This target is shikimate kinase from Weissella, an enzyme of the pathway that makes aromatic amino acids. Every structure and every outcome below is a computed prediction, not a measurement, so whether any of these designs really binds is unknown.

Target sequence: MLSAILIGFMGAGKTTVGKTWAAAEGLPFYDTDDLIQSHTQQTPGEIFAEQGEQTFRAIEHQTLKEMLAVSEGVLATGGGIVENEANLTLLQTTEIPVIYLNAKFGTVAERLMDDQTRPLLQTQSFTDLAQTYQRRKPKYEQSADREIVVDTLSPEAVVALLHA

Starting binder, 71 residues: SEEEERKKRRILRLAINIIHKIEEKNIDEEAFLEALKFYDKALEFLEKNLPEDFDFEEFKRKYQELLDRIQ

The starting binder was a bundle of three helices, and only the first two touched the target. They sat against two target helices, one running through Phe105, Glu110 and Met113, the other through Leu121, Phe126 and Gln134. The binder's first helix supplied Leu12, Ala15, Ile16 and Ile19, all against the target's Phe126, with Leu12 and Ile16 also on Met113. Further along, His20 hydrogen-bonded to the target's Glu110, and the side chain of Glu23 to the backbone of Phe105 and Gly106. From the second helix, Phe32 touched Phe105, Leu36 and Leu43 covered Phe126, and Asp40 hydrogen-bonded around Ser125 to Thr127. This was the first incumbent, the design each variant had to beat.

The first variant was A15L/I16N/L33Q. In the incumbent, Ala15 lay on the target's Phe126, Ile16 reached Ala109, Glu110, Met113 and Phe126, and Leu33 made only light contact with Thr127, Ala130 and Gln131. The variant was predicted to diminish binding, and the incumbent stayed. The model no longer placed the binder with confidence. A likely contributor was Asn16, a polar side chain where a greasy one had met Met113 and Phe126.

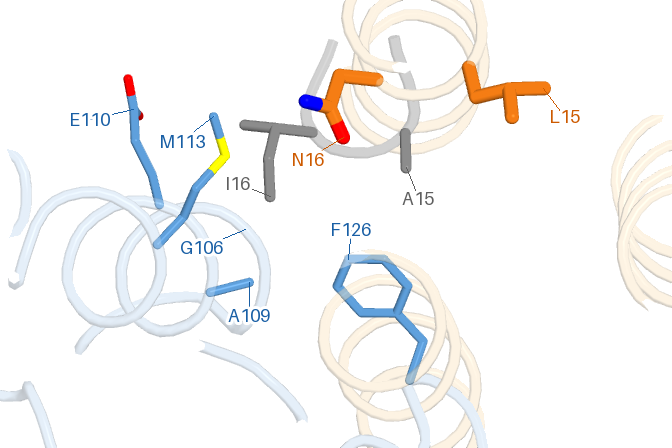
Close-up of I16N and A15L, with the variant laid onto the earlier design's pose; old side chains are gray, new ones orange, and the target's Gly106, Ala109, Glu110, Met113 and Phe126 blue. Dashes in these pictures mark polar contacts in a single prediction; the text follows the consensus of the predictions, so the two can differ.

Next came E5K/L12R/F32M. Glu5, near the start of the first helix, touched nothing on the target; Leu12 met Met113, Leu120 and Phe126; Phe32 rested on Phe105. Predicted affinity rose greatly, and this variant became the incumbent. Arg12 kept Met113 and Phe126 but gave up Leu120, while Met32 lost its steady contact with Phe105. Arginine's long chain may have covered the greasy surface while its charge stayed in water, though the three replacements were never separated.

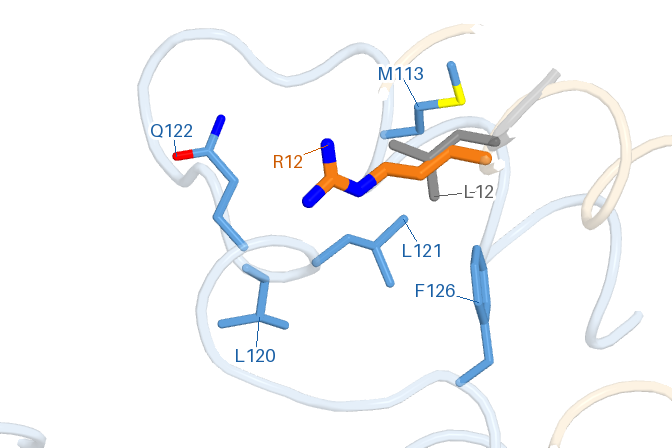
Close-up of L12R beside the target's Met113, Leu120, Leu121, Gln122 and Phe126.

The third variant, E29D/K41S, changed two residues of the second helix. Glu29 touched the target's Gln134, and Lys41 had no steady contact. The pair was computed to be strongly unfavorable, so the incumbent was kept. The whole binder shifted: Asp29 no longer met Gln134, Ile19 left Gly106, and Leu36 left Phe105. The lost contacts fit the drop, but they don't show which replacement caused the shift.

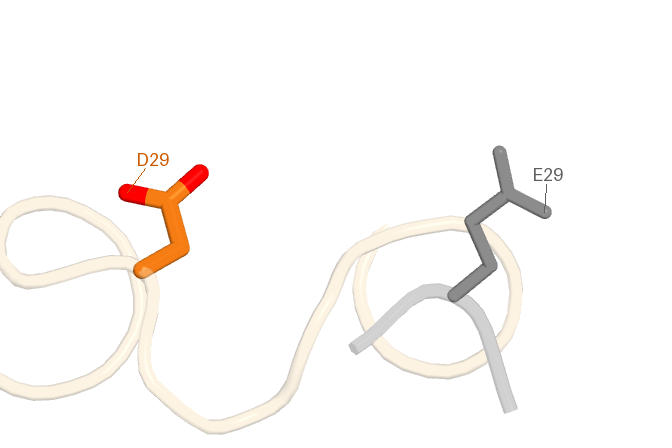
Close-up of E29D, with the old binder laid onto the new pose; no target residue is close enough to be drawn.

I27V/D28S/L50P altered the two loops of the binder. None of Ile27, Asp28 and Leu50 had a steady contact with the target. Even so, predicted affinity fell sharply, and the incumbent remained. The model gave no dependable placement for the variant. With no contacts at stake beforehand, the interface offers no explanation.

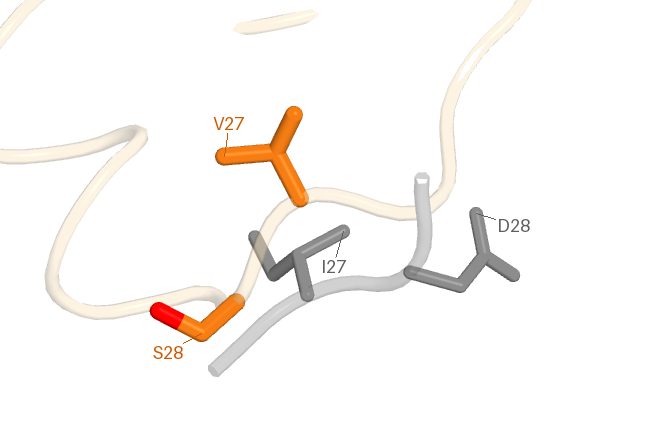
Close-up of D28S and I27V, with the variant laid onto the earlier design's pose; no target residue is close enough to be drawn.

E29D returned in E29D/Y39P. Glu29 still lay on the target's Gln134, while Tyr39, also in the second helix, only grazed Phe126. This variant was predicted to diminish binding by a wide margin and was set aside. Its pose, too, was uncertain. Neither starting contact was large enough to account for such a fall, so the cause stays open.

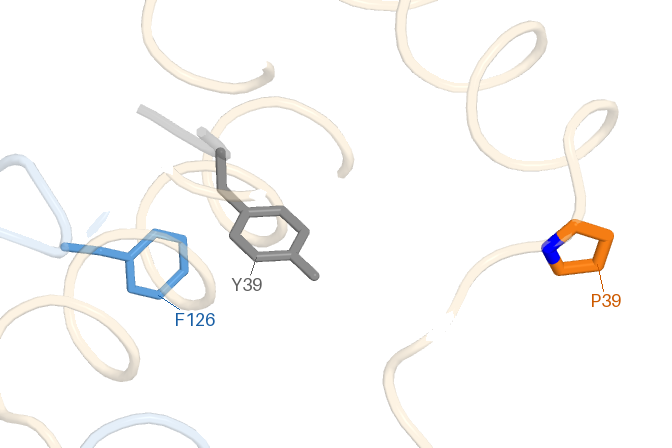
Close-up of Y39P near the target's Phe126, with the variant laid onto the earlier design's pose.

The same aspartate appeared again in K5E/E29D/K62R. Lys5 in the first helix and Lys62 in the third were away from the target, and Glu29 touched Gln134. This time the combination was computed to be favorable, and it became the incumbent. Asp29 stayed on Gln134 and added a hydrogen bond to it from its own backbone, while Leu36 lost Phe105. The new bond may have helped, but the two distant replacements came along with it.

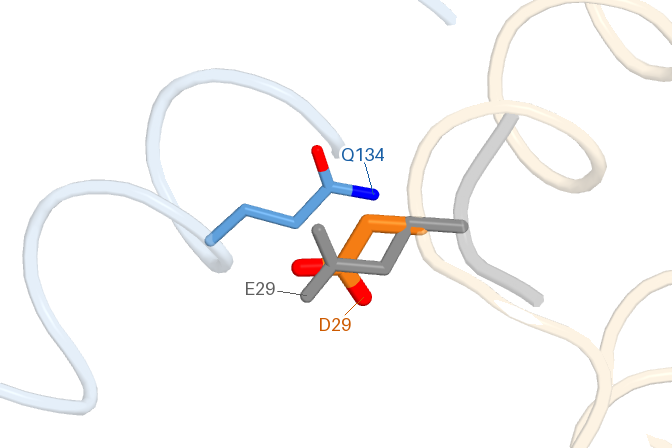
Close-up of E29D beside the target's Gln134.

M32I/L36N/D40E struck three second-helix residues that all faced the target. Met32, in the pose as then modelled, touched Phe105; Leu36 covered Phe126; Asp40 hydrogen-bonded to the Thr127 side chain and to the backbone of Phe126 and Thr127. Predicted affinity fell by a large amount, leaving the incumbent in place. No reliable pose emerged. Asn36 probably hurt, since it set a polar group where leucine had met an aromatic ring.

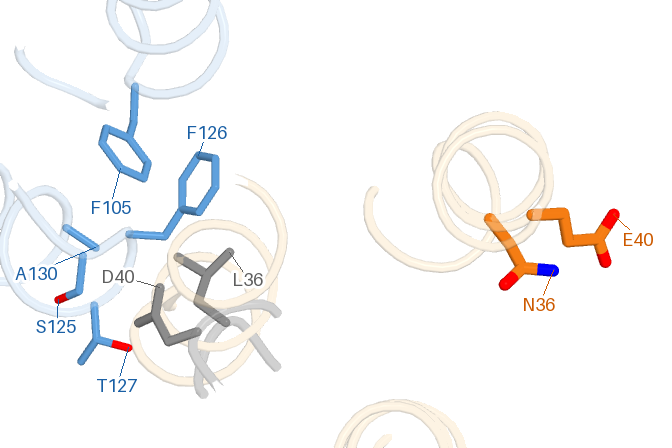
Close-up of D40E and L36N, with the variant laid onto the earlier design's pose, beside the target's Phe105, Ser125, Phe126, Thr127 and Ala130.

I18A/D28S paired a first-helix residue with one in the loop after it. Neither Ile18 nor Asp28 held a steady contact with the target. Predicted affinity was essentially unchanged, and the incumbent stayed. Ala18 and Ser28 were equally clear of the target, which fits the flat result.

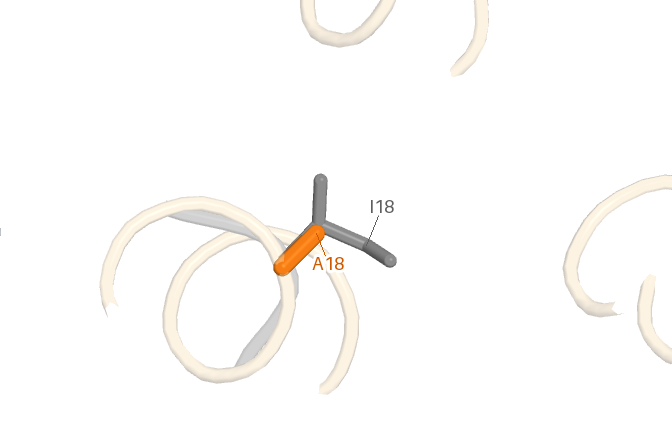
Close-up of I18A; no target residue is close enough to be drawn.

In I16V/D28S, the loop replacement was joined by one at the heart of the first helix, where Ile16 touched the target's Ala109, Glu110 and Phe126. The result was computed to be strongly unfavorable, and the variant was dropped. Val16 kept Glu110 and gained Met113 but lost Ala109 and Phe126. Valine is smaller and offers less greasy surface, yet that modest change hardly explains so large a drop.

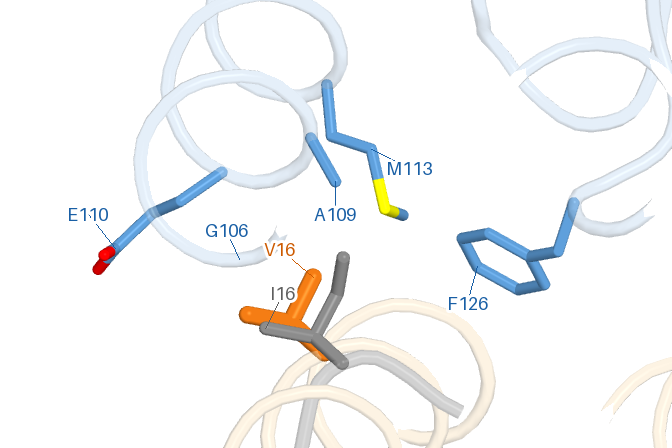
Close-up of I16V beside the target's Gly106, Ala109, Glu110, Met113 and Phe126.

H20T/M32K came next. His20, in the first helix, lay on the target's Gly106 and hydrogen-bonded to Glu110; Met32 touched Phe105. The two replacements were predicted to diminish binding severely, so the incumbent was retained. The model could not settle the binder on the surface. Threonine is shorter than histidine and may not have reached Glu110 as well, though Lys32 could equally share the blame.

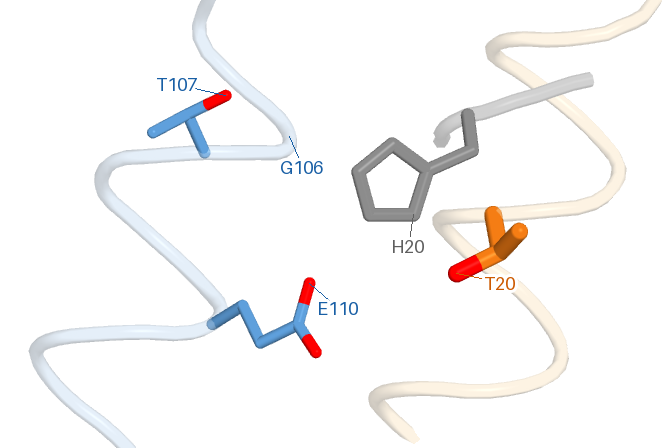
Close-up of H20T, with the variant laid onto the earlier design's pose, beside the target's Gly106, Thr107 and Glu110.

R12N/A15N put two asparagines on the first helix. Arg12 had covered Met113 and Phe126, and Ala15 had sat on Phe126. Predicted affinity dropped steeply, and the incumbent held. Again the pose was not trustworthy. Two short polar side chains facing a methionine and a phenylalanine are a plausible reason.

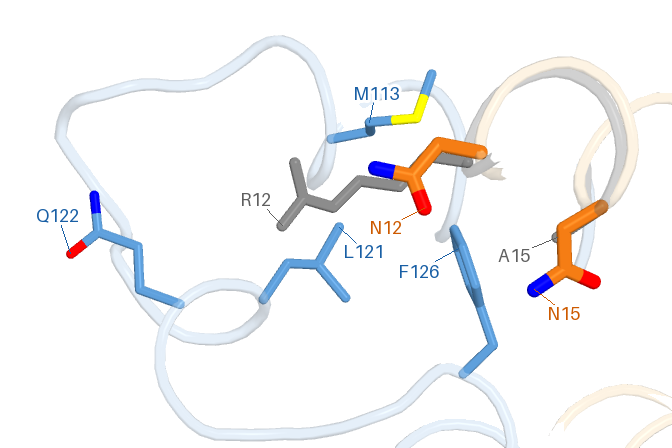
Close-up of R12N and A15N beside the target's Met113, Leu121, Gln122 and Phe126.

I22M/L50P brought back the loop proline together with a replacement in the first helix. Neither Ile22 nor Leu50 had a steady contact with the target. The variant was predicted to boost binding and took over as incumbent. Met22 and Pro50 still made no steady contact, and Met32 even lost its touch on Phe105. The contacts therefore do not explain the gain.

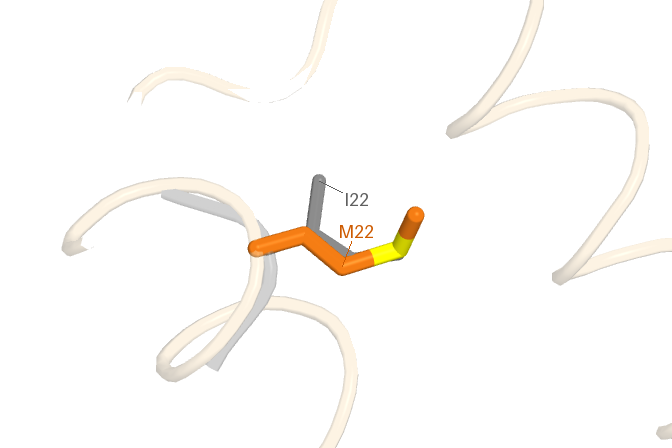
Close-up of I22M; no target residue is close enough to be drawn.

E23Q/L43N reached both helices. Glu23 touched the target's Lys104 and Phe105 and hydrogen-bonded through its side chain to the backbone of Phe105 and Gly106; Leu43 lay on Phe126. This pair was computed to be highly unfavorable, and the incumbent stood. No firm pose was found. Glutamine lacks the negative charge that suited the neighboring Lys104, which may be part of the loss, alongside the polar Asn43.

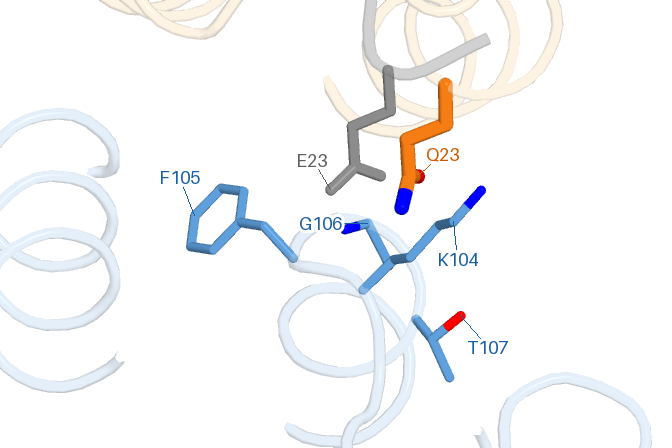
Close-up of E23Q beside the target's Lys104, Phe105, Gly106 and Thr107.

R6E/I16V tried valine at position 16 again, now in the newer incumbent. Arg6, early in the first helix, had no steady contact, while Ile16 met Ala109, Glu110, Met113 and Phe126. Predicted affinity rose, and the variant became the incumbent. Val16 kept all of those neighbors except Phe126, and Glu6 touched nothing. One contact fewer cannot account for a gain, and the earlier valine result leaves the merit of this replacement unsettled.

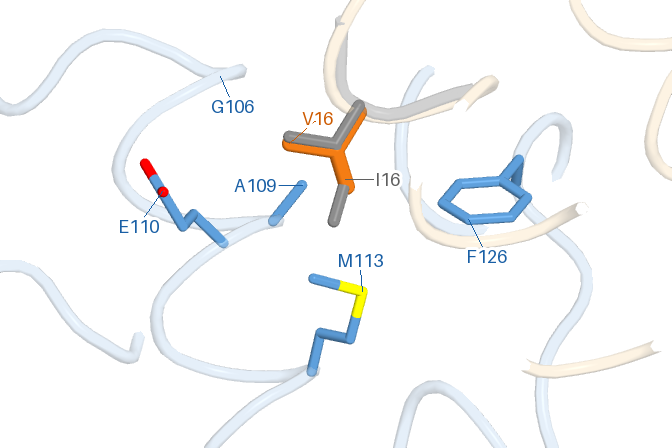
Close-up of I16V beside the target's Gly106, Ala109, Glu110, Met113 and Phe126.

R12H/L43I kept one side chain aromatic and the other greasy. Arg12 covered Met113 and Phe126, and Leu43 covered Phe126. The variant was computed to be unfavorable, so the incumbent remained. His12 kept both neighbors and added Leu121, and Tyr39 gained Phe126, but Ile43 and Ile19 both let go of that phenylalanine. The weaker cover over Phe126 is a likely reason.

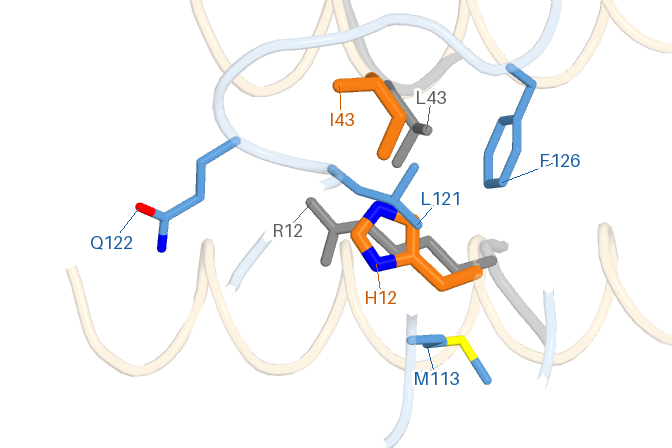
Close-up of R12H and L43I beside the target's Met113, Leu121, Gln122 and Phe126.

R12P/A15L/L33A changed three contact positions. Arg12 lay on Met113 and Phe126, Ala15 on Phe126, and Leu33 on Ala130, Gln131 and Gln134. Predicted affinity fell far, and the incumbent was kept. Pro12 held only Met113, Leu15 stayed on Phe126, and Ala33 merely brushed Thr127. Leu36 gained Thr127, but Val16 lost Ala109, Ile19 lost Phe126, and Asp29 lost its backbone bond to Gln134. Alanine was probably too small to replace Leu33's contacts.

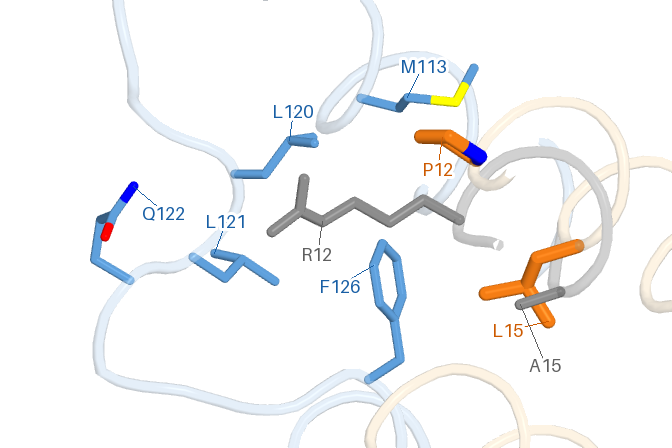
Close-up of R12P and A15L beside the target's Met113, Leu120, Leu121, Gln122 and Phe126.

Y39P/E47D/D53Q reused the proline at position 39. Tyr39 made only a faint contact with Phe126, while Glu47 in the second helix and Asp53 in the following loop made no steady one. The prediction barely moved, and the incumbent stayed. None of the three new residues touched the target steadily, in keeping with how little had been there to lose.

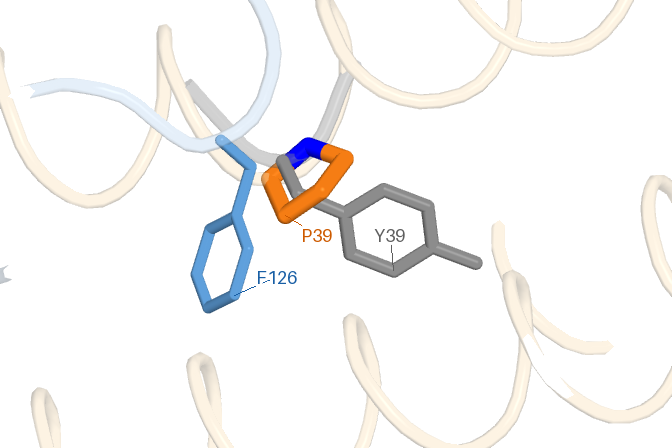
Close-up of Y39P near the target's Phe126.

N17E/I18A replaced neighbors in the first helix, both without steady target contact. Binding was predicted to be about the same, so nothing was carried forward. Glu17 and Ala18 were likewise free of the target, which fits.

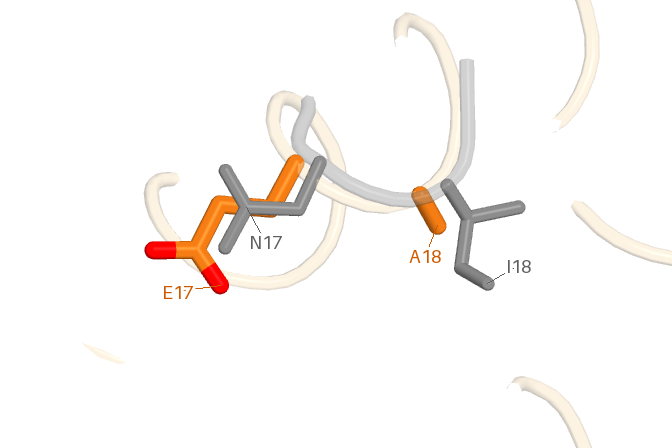
Close-up of N17E and I18A; no target residue is close enough to be drawn.

I27V/E58D paired the first loop with the third helix, again at residues clear of the target. Predicted affinity held level, and the incumbent was unchanged. Both new side chains, Val27 and Asp58, also stayed clear.

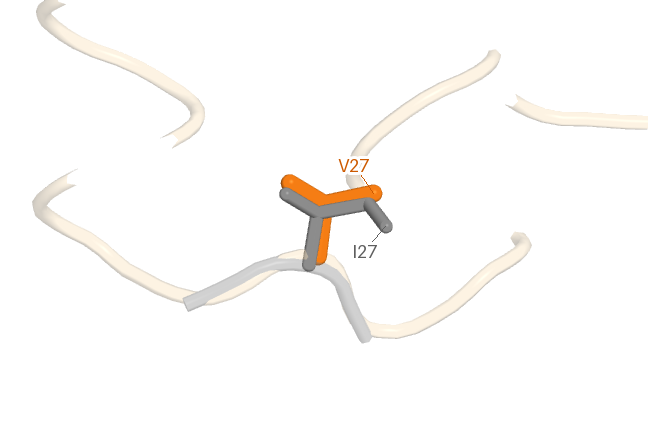
Close-up of I27V; no target residue is close enough to be drawn.

The best design overall was therefore the R6E/I16V variant, predicted to bind far better than the start. Against the starting binder it carried R6E, L12R, I16V, I22M, E29D, F32M, L50P and K62R.

Final binder sequence: SEEEEEKKRRIRRLAVNIIHKMEEKNIDDEAMLEALKFYDKALEFLEKNPPEDFDFEEFKRRYQELLDRIQ

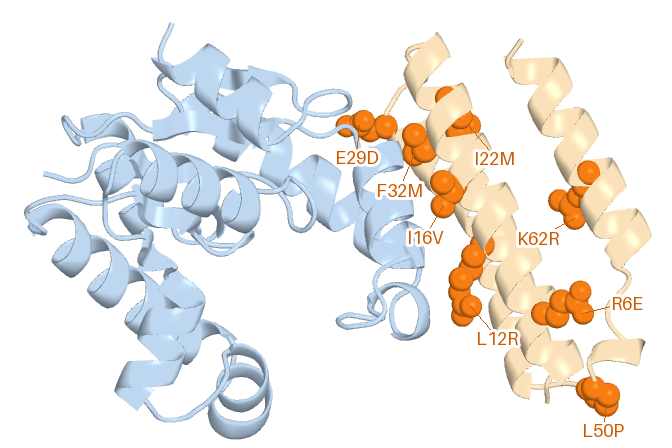
The whole final complex, with the target pale blue, the binder pale orange, and the side chains that differ from the start shown as orange spheres.

What the predictions favor for this target is a first helix that lays small and greasy side chains along Met113 and Phe126, with polar ones at its edges. Arginine fared best at position 12, where asparagine, histidine and proline each appeared in losing variants. Alanine held position 15; leucine and asparagine there came only with losses. Position 16 wants a compact greasy residue, but the choice between isoleucine and valine is unresolved. Ile19 belongs to the same greasy face and was never replaced. His20 met Glu110, and Glu23 met Lys104 and the nearby backbone; the one variant at each did badly, always with a partner replacement.

On the second helix, leucine is favored at 33, 36 and 43, and aspartate at 40, where it bonds around Phe126 and Thr127. Position 29 gave mixed results, with aspartate in two losing variants and one winning one. Methionine at 32 was part of a large gain, while isoleucine and lysine there came with large losses.

The main things to avoid are polar side chains against Met113 and Phe126, and trimming the leucines that cover Phe126 and Ala130. Residues away from the target, such as 17, 18 and 58, tolerated change. Distance was no guarantee, though: L50P sat in both a large loss and a gain, and the contacts explain neither. Because nearly every variant combined replacements, these lessons are best held as leanings, to be tested one position at a time.